A protein surface that mixes exposed hydrophobic side chains with charged ones poses an awkward chemical problem. A binder has to cover the greasy parts without stranding the polar groups beside them, which need either water or a new partner. The site in this case belonged to a helix-turn-helix domain-containing protein from Burkholderiaceae, and the binder was a 91-residue minibinder.

The target sequence: MALEPEQAVGEVLRSLRRRKGLPQEALAHAADMERNYVSLIELGRHSPSVRVIWKICAALEVTPSAFLAAAEARLGEHAKRTSASD

The starting design: PNFPLGGPMSPEEIEEAFRWAAERVREYRSGRRKPSLREAVEILLLIDSIADQAPDLAPPAMRALRHLMEVLERRPKLYEEPGEALEALGV

Predicted starting complex, target first:
Amino acid sequence: MALEPEQAVGEVLRSLRRRKGLPQEALAHAADMERNYVSLIELGRHSPSVRVIWKICAALEVTPSAFLAAAEARLGEHAKRTSASD
Amino acid sequence: PNFPLGGPMSPEEIEEAFRWAAERVREYRSGRRKPSLREAVEILLLIDSIADQAPDLAPPAMRALRHLMEVLERRPKLYEEPGEALEALGV
């Protein structure tokens, strides 16, 4: 089963947030958005716009390019595992 | 070329827009073209719209966006300004 781009983004968001020890509420407050919205992004239920990615990255103190590189890496690793299973 | 920002696009328009955006990003990366704030914001919005409208293109759109962000991050004055430009463009 293929990993969707929004799922990869959500996984990276959750990983980086947890690494900083931030609950979803704290990240939401720092990024000026609702906690429920952060939750939906992390679950891969919403695809964040470039504005939202920017605000999240600012709150997490990472560059948008580093965030996206991590998401791309997850997509690449998942595709590799799927191919290896064949 | 003039592409609708945030409006619906046909499959042909999406492919053409993405090809144009990807080429512009390649030009920035190679140094063949110097990004302006307005042009960079237009390309960011276009890539965002393509990813939203064409899920099959979302992975290469994410890569193009990453490359564009890398270009902007090397130019701190532009990078610090794009948020203001995005707000000014009504995004």

Every structure here was predicted, and every outcome was computed from the modelled interface rather than measured.

In the starting model, the binder's helix 2 set L44 against the target's W54 and D48 against its S49 and V50. Helix 3 ran from the target's P5 across its L68 and E72 to its T63 and S65, while helix 4 gathered around its W54. A script made each mutant from the incumbent, the best design so far, and changes were carried forward only when a mutant displaced it.

The first mutant combined E42L and P59G. The binder's E42, in helix 2, had no steady contact with the target, while P59, in helix 3, rested against the target's P5. For this variant, the predicted affinity improved, and it became the incumbent. L42 still made no lasting contact and G59 only grazed P5, but the binder's Y79 gained a hydrogen bond to the target's W54. Replacing a rigid proline may have let the helices settle differently, though neither change was tested alone.

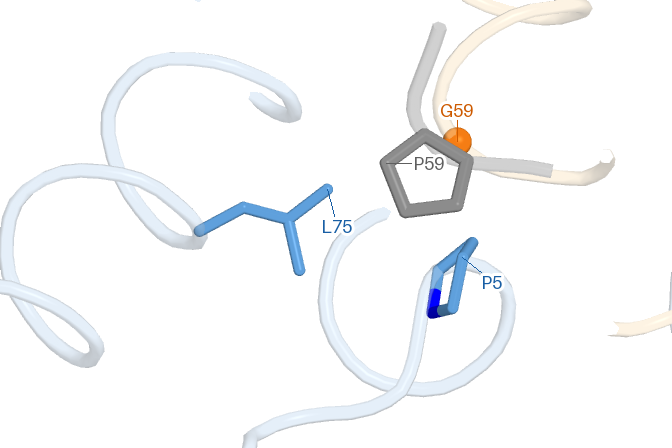
P59G near the target's P5 and L75, with the old side chain in gray, the new one in orange and target residues in blue. Only one of the repeated predictions is pictured each time, with dashes for its possible hydrogen bonds; a bond that most other predictions lack is treated as absent in the text.

Next came R66I in helix 3. The arginine lay across the target's S65, L68, A69 and E72, forming a salt bridge with the last. With R66I applied, predicted binding was greatly reduced. The mutant could not be placed on the target with confidence. A short, branched isoleucine probably could not replace either the arginine's reach or its charge.

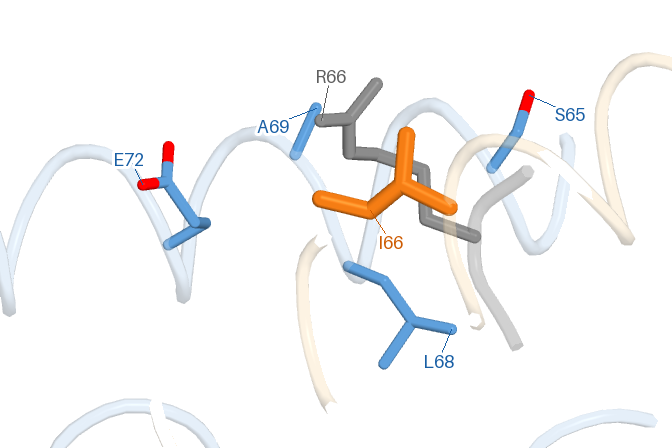
R66I beside the target's S65, L68, A69 and E72.

A40V and G83W arrived together. A40, in helix 2, had no regular partner on the target, and G83, in helix 4, just brushed the target's W54. The pair brought a gain in predicted affinity and was carried forward. V40 stayed out of contact, whereas W83 lay against the target's V50, R51 and W54, and the binder's L44 and P82 lost their contacts in that area. A broad ring covering exposed hydrophobic surface is a plausible explanation, although a contribution from V40 cannot be excluded.

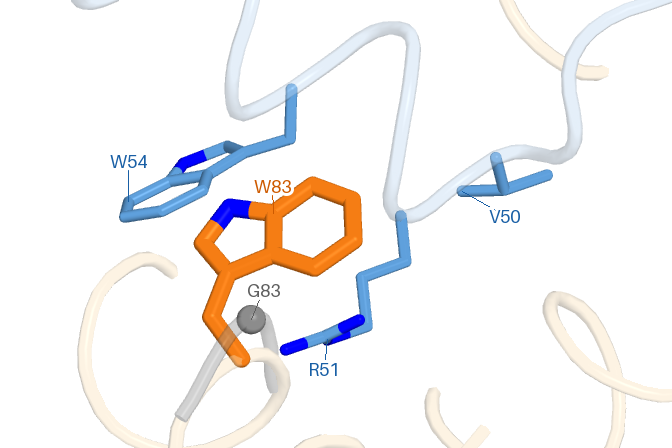
G83W with the target's V50, R51 and W54.

D48N removed a charge from helix 2, where the aspartate touched the target's S49 and V50 and hydrogen-bonded to the V50 backbone. The computed verdict was a loss. Asparagine kept all of those interactions, so the contacts alone did not explain it. One possibility is that a charged carboxylate accepts a backbone hydrogen bond more strongly than a neutral amide does.

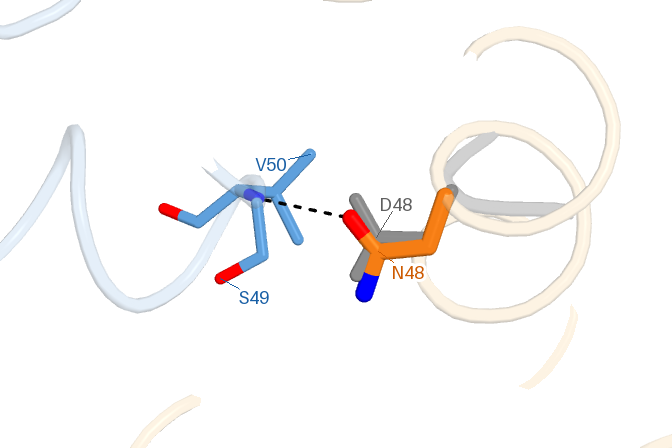
D48N next to the target's S49 and V50.

The following mutant carried E70D and Y79L. E70, in helix 3, skimmed the target's S65, and Y79, in helix 4, leaned on its W54 and P64. Together the changes sharply weakened modelled binding. D70 still skimmed S65, while L79 kept W54 but no longer reached P64. Leucine may have been a poor substitute for a flat aromatic ring, but aspartate also tends to destabilize helices and could share the blame.

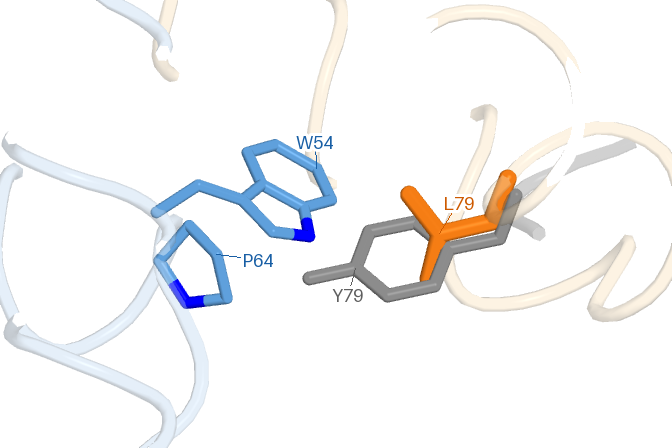
Y79L with the target's W54 and P64.

M62Y and E73Y put two tyrosines into helix 3. M62 had nestled among the target's L68, A71 and E72, while E73 touched its T63 and hydrogen-bonded to both the backbone and side chain of its S65. Predicted affinity for this variant went down steeply. No reliable pose emerged. A stiff ring may not have fitted where flexible methionine did, and tyrosine would be unlikely to reproduce the glutamate's hydrogen bonding; either could account for the result.

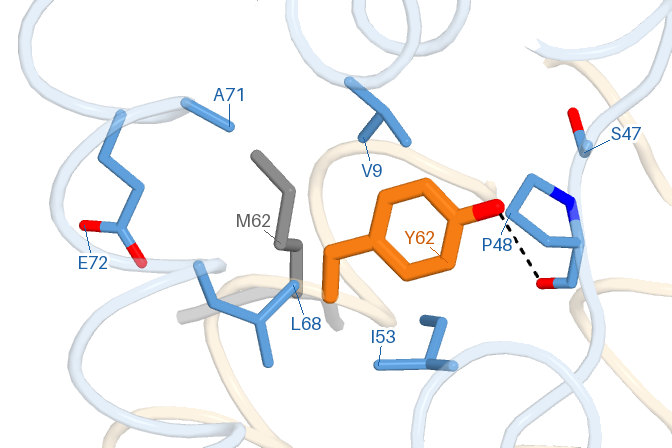
M62Y among target residues including V9, L68, A71 and E72.

R74K exchanged one positive residue for another at a helix 3 position with no steady target contact. For the R74K variant, computed affinity held about steady, and the incumbent stayed. Lysine did not engage the target either, as might be expected of a conservative change outside the interface.

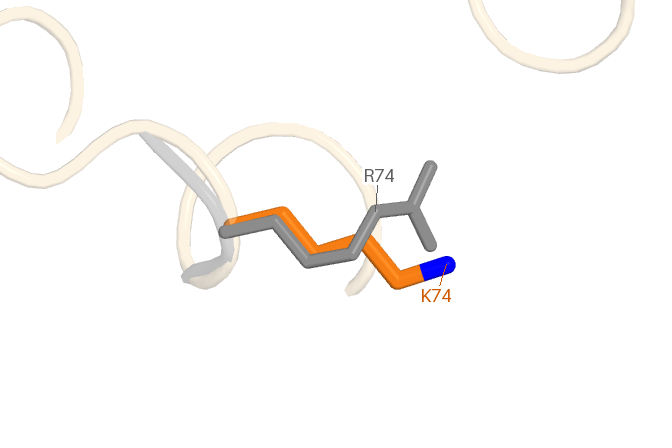
R74K, with no target residue close enough to be drawn.

I47L was then paired with M62N. I47, in helix 2, made only glancing contact with the target's V50, while M62 sat against its L68, A71 and E72. With both applied, expected binding was much reduced. The model offered no trustworthy arrangement of the two chains. Short, polar asparagine seems ill suited to the surface that methionine covered, although the leucine might also have disturbed the binder's own packing.

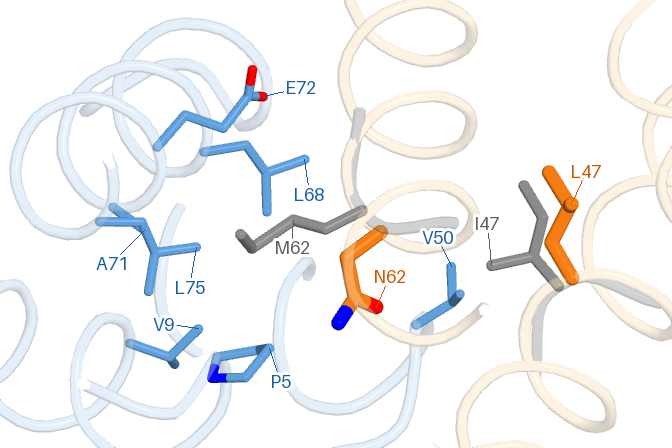
M62N and I47L laid onto the incumbent's pose, near target residues including V50, L68, A71 and E72.

A58S and L65H both made helix 3 more polar. A58 had touched the target's P5, and L65 lay between its V50 and L68. This mutant showed a large loss of predicted affinity. Its placement was too uncertain for contacts to be read. Burying histidine between two aliphatic side chains would probably be costly, but its effect was not separated from that of the serine.

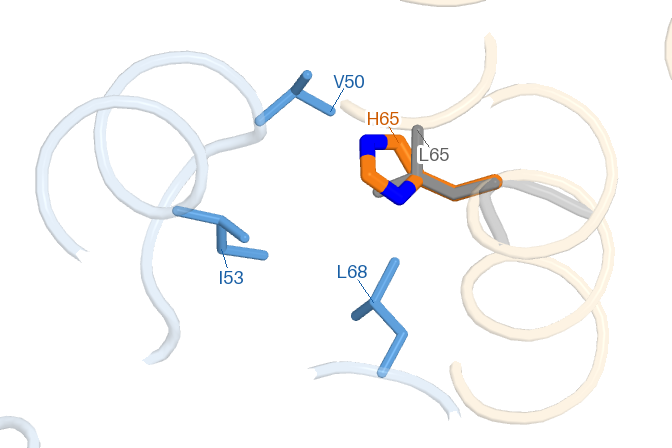
L65H laid onto the incumbent's pose, with the target's V50, I53 and L68.

P82V altered helix 4, at a proline that by then had no steady hold on the target. The verdict was a predicted gain, and this mutant became the incumbent. V82 pressed against the target's W54. Elsewhere, the binder's L44 picked up the target's V50 and L86 picked up W54, while Y79 let go of the target's P64. This change stood alone, so the credit was its own. Valine likely helped by adding hydrophobic contact and restoring the backbone NH that proline lacks.

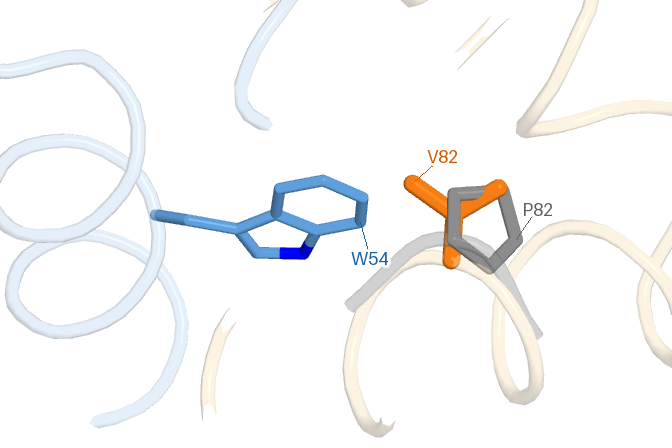
P82V beside the target's W54.

M62Q and L86F followed. In the new incumbent, M62 touched the target's P5, L68, A71 and E72, and L86, in helix 4, touched its W54. The pair weakened predicted binding. F86 spread over the target's V50, R51 and W54, and the binder's L44 regained W54, but Q62 kept only L68. The binder's A58 also lost P5, and the backbone of its V91 lost a hydrogen bond to R51. Extra contact around W54 apparently did not make up for a looser helix 3.

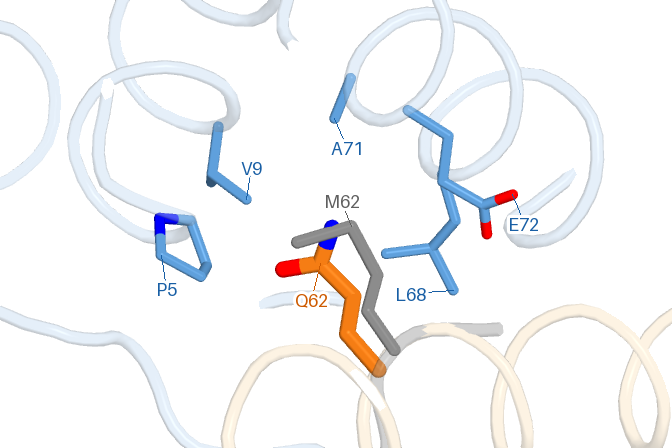
M62Q with the target's P5, V9, L68, A71 and E72.

Another mutant joined G59R to Y79F. G59 lay at the fringe of the target's P5, while Y79 both rested on and hydrogen-bonded to its W54. Predicted affinity stayed about the same, and neither change was kept. R59 reached the target's L75 and hydrogen-bonded to its L3 backbone, and F79 stayed on W54 without the hydrogen bond. The binder's W83 gained the target's R51, while M62 lost L68. The ring at 79 may matter more than its hydroxyl, unless the arginine masked a cost.

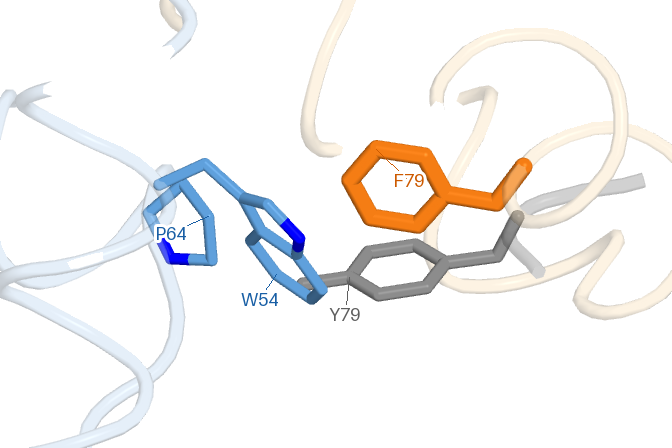
Y79F near the target's W54 and P64.

G59K changed only that glycine, with its faint contact to the target's P5. It left modelled binding essentially unchanged and was not adopted. K59 met the target's L75, while the binder's M62 again slipped off L68. A contact gained at the edge may simply have offset one lost nearer the middle.

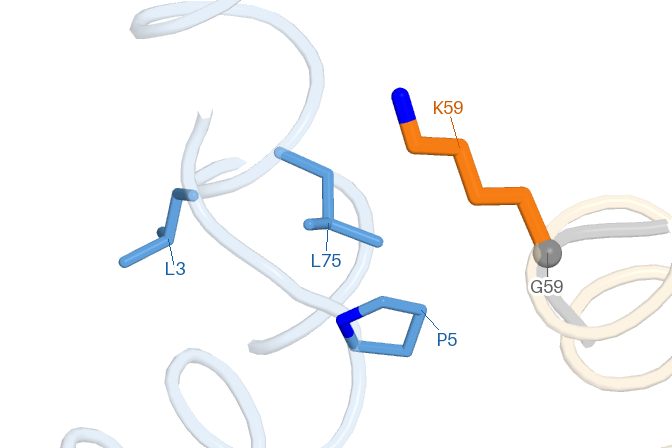
G59K with the target's L3, P5 and L75.

D48W and W83T added one tryptophan and removed another. D48 held the target's S49 and V50, including the backbone hydrogen bond, and W83 now lay on its W54 and K55. With these applied, binding was predicted to be severely reduced. The complex had no dependable pose. Tryptophan at 48 would forfeit the hydrogen bond acceptor and might crowd the target, while threonine at 83 would cover far less surface.

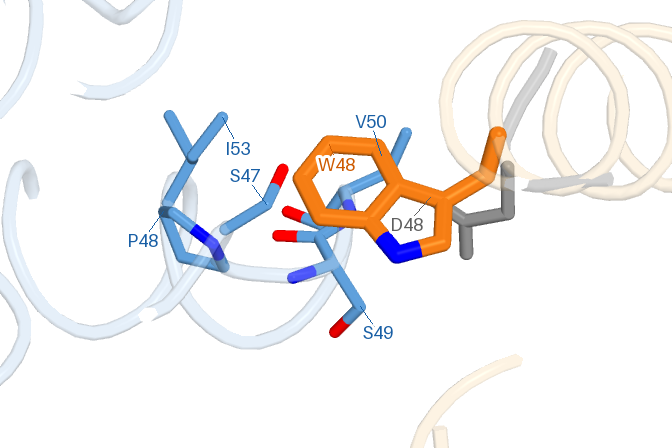
D48W laid onto the incumbent's pose, with the target's S47, P48, S49, V50 and I53.

P60I came with W83R. P60, in helix 3, had no consistent target contact, while W83 covered the target's W54 and K55. The result was rough parity in predicted affinity, so the incumbent remained. I60 found no partner, and R83 kept W54 but not K55. The target's R51 gained contact with the binder's E87 and lost its hydrogen bond to V91. Arginine's long chain and flat, charged tip can lie against an aromatic ring, which may be how it stood in for tryptophan.

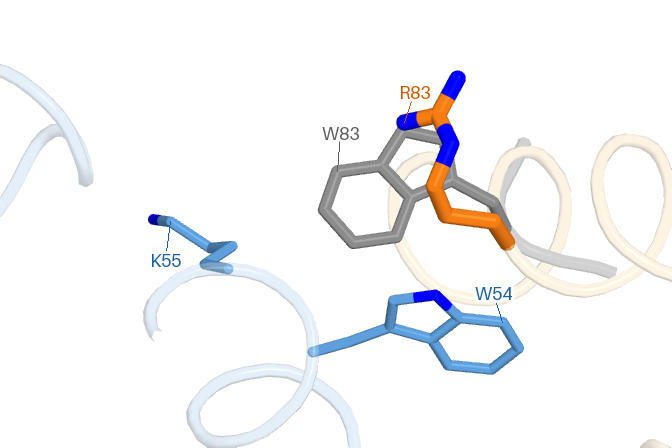
W83R beside the target's W54 and K55.

L65I and R66K were conservative changes to neighbors in helix 3. L65 touched the target's V50 and L68, and R66 spanned its S65, L68 and A69 and formed the salt bridge with its E72. The computed verdict was a loss. Both new residues kept those contacts, salt bridge included, although the binder's M62 came away from the target's P5. Finer matters of shape may have been responsible, such as isoleucine's branch next to the backbone or lysine's smaller charged tip.

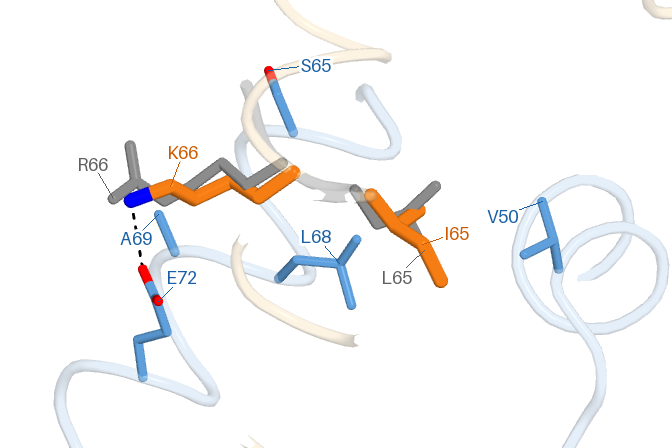
R66K and L65I with the target's V50, S65, L68, A69 and E72.

R63L replaced a helix 3 arginine that only brushed the target's E72. It left predicted binding about where it was, and the incumbent stood. Leucine brushed E72 just as lightly, suggesting that the charge at this position had contributed little.

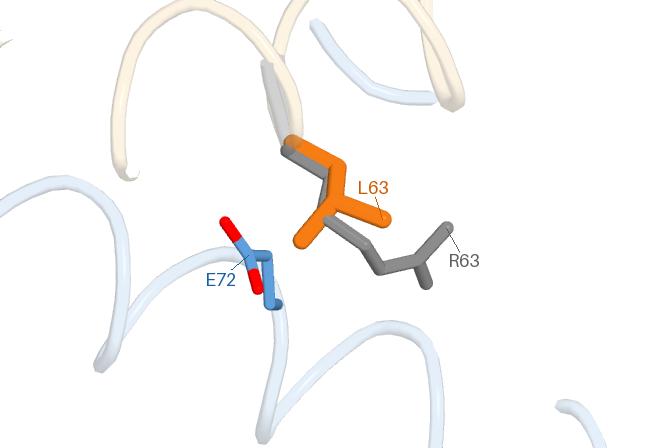
R63L near the target's E72.

The best design overall was the one established by P82V, carrying E42L, P59G, A40V, G83W and P82V. It was predicted to bind far better than the start, and its interface was modelled with confidence.

The final sequence: PNFPLGGPMSPEEIEEAFRWAAERVREYRSGRRKPSLREVVLILLLIDSIADQAPDLAGPAMRALRHLMEVLERRPKLYEEVWEALEALGV

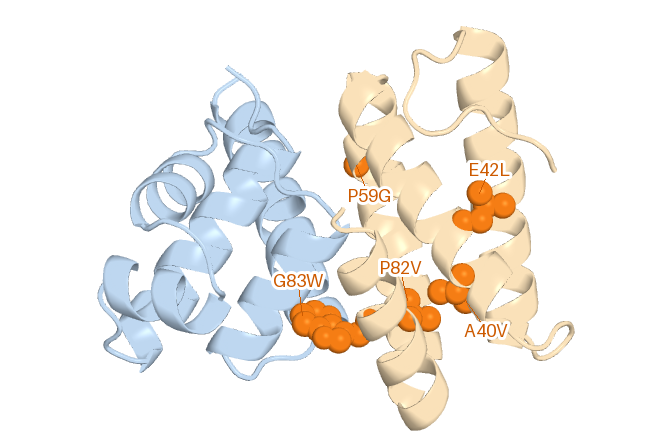
The whole final complex, with the target in pale blue, the binder in pale orange and the side chains that differ from the start as orange spheres.

For this target, the predictions favored surrounding its W54 with side chains from helix 4: an aromatic ring at binder position 79, valine rather than proline at 82, a large residue such as tryptophan or arginine at 83, and leucine at 86. Along helix 3, they favored flexible, hydrophobic M62 and the leucine at 65 over the surface formed by the target's P5, V50, L68 and A71. Around this core they favored specific polar partners: the binder's D48 for the target's V50 backbone, R66 for its E72, and E73 for its S65. In the final model, the binder's E87 and V91 backbone also engaged the target's R51.

Binder positions 59, 60, 63 and 74 tolerated the substitutions tried. The clearest things to avoid, because they were tested alone, were neutralizing D48 and trading R66 for a short hydrophobic residue. On the less certain evidence of paired changes, the predictions also disfavored polar or bulky aromatic residues at 62, histidine at 65, tyrosine at 73 and the loss of the ring at 79, and even close chemical relatives at 65 and 66 fared worse together than the originals.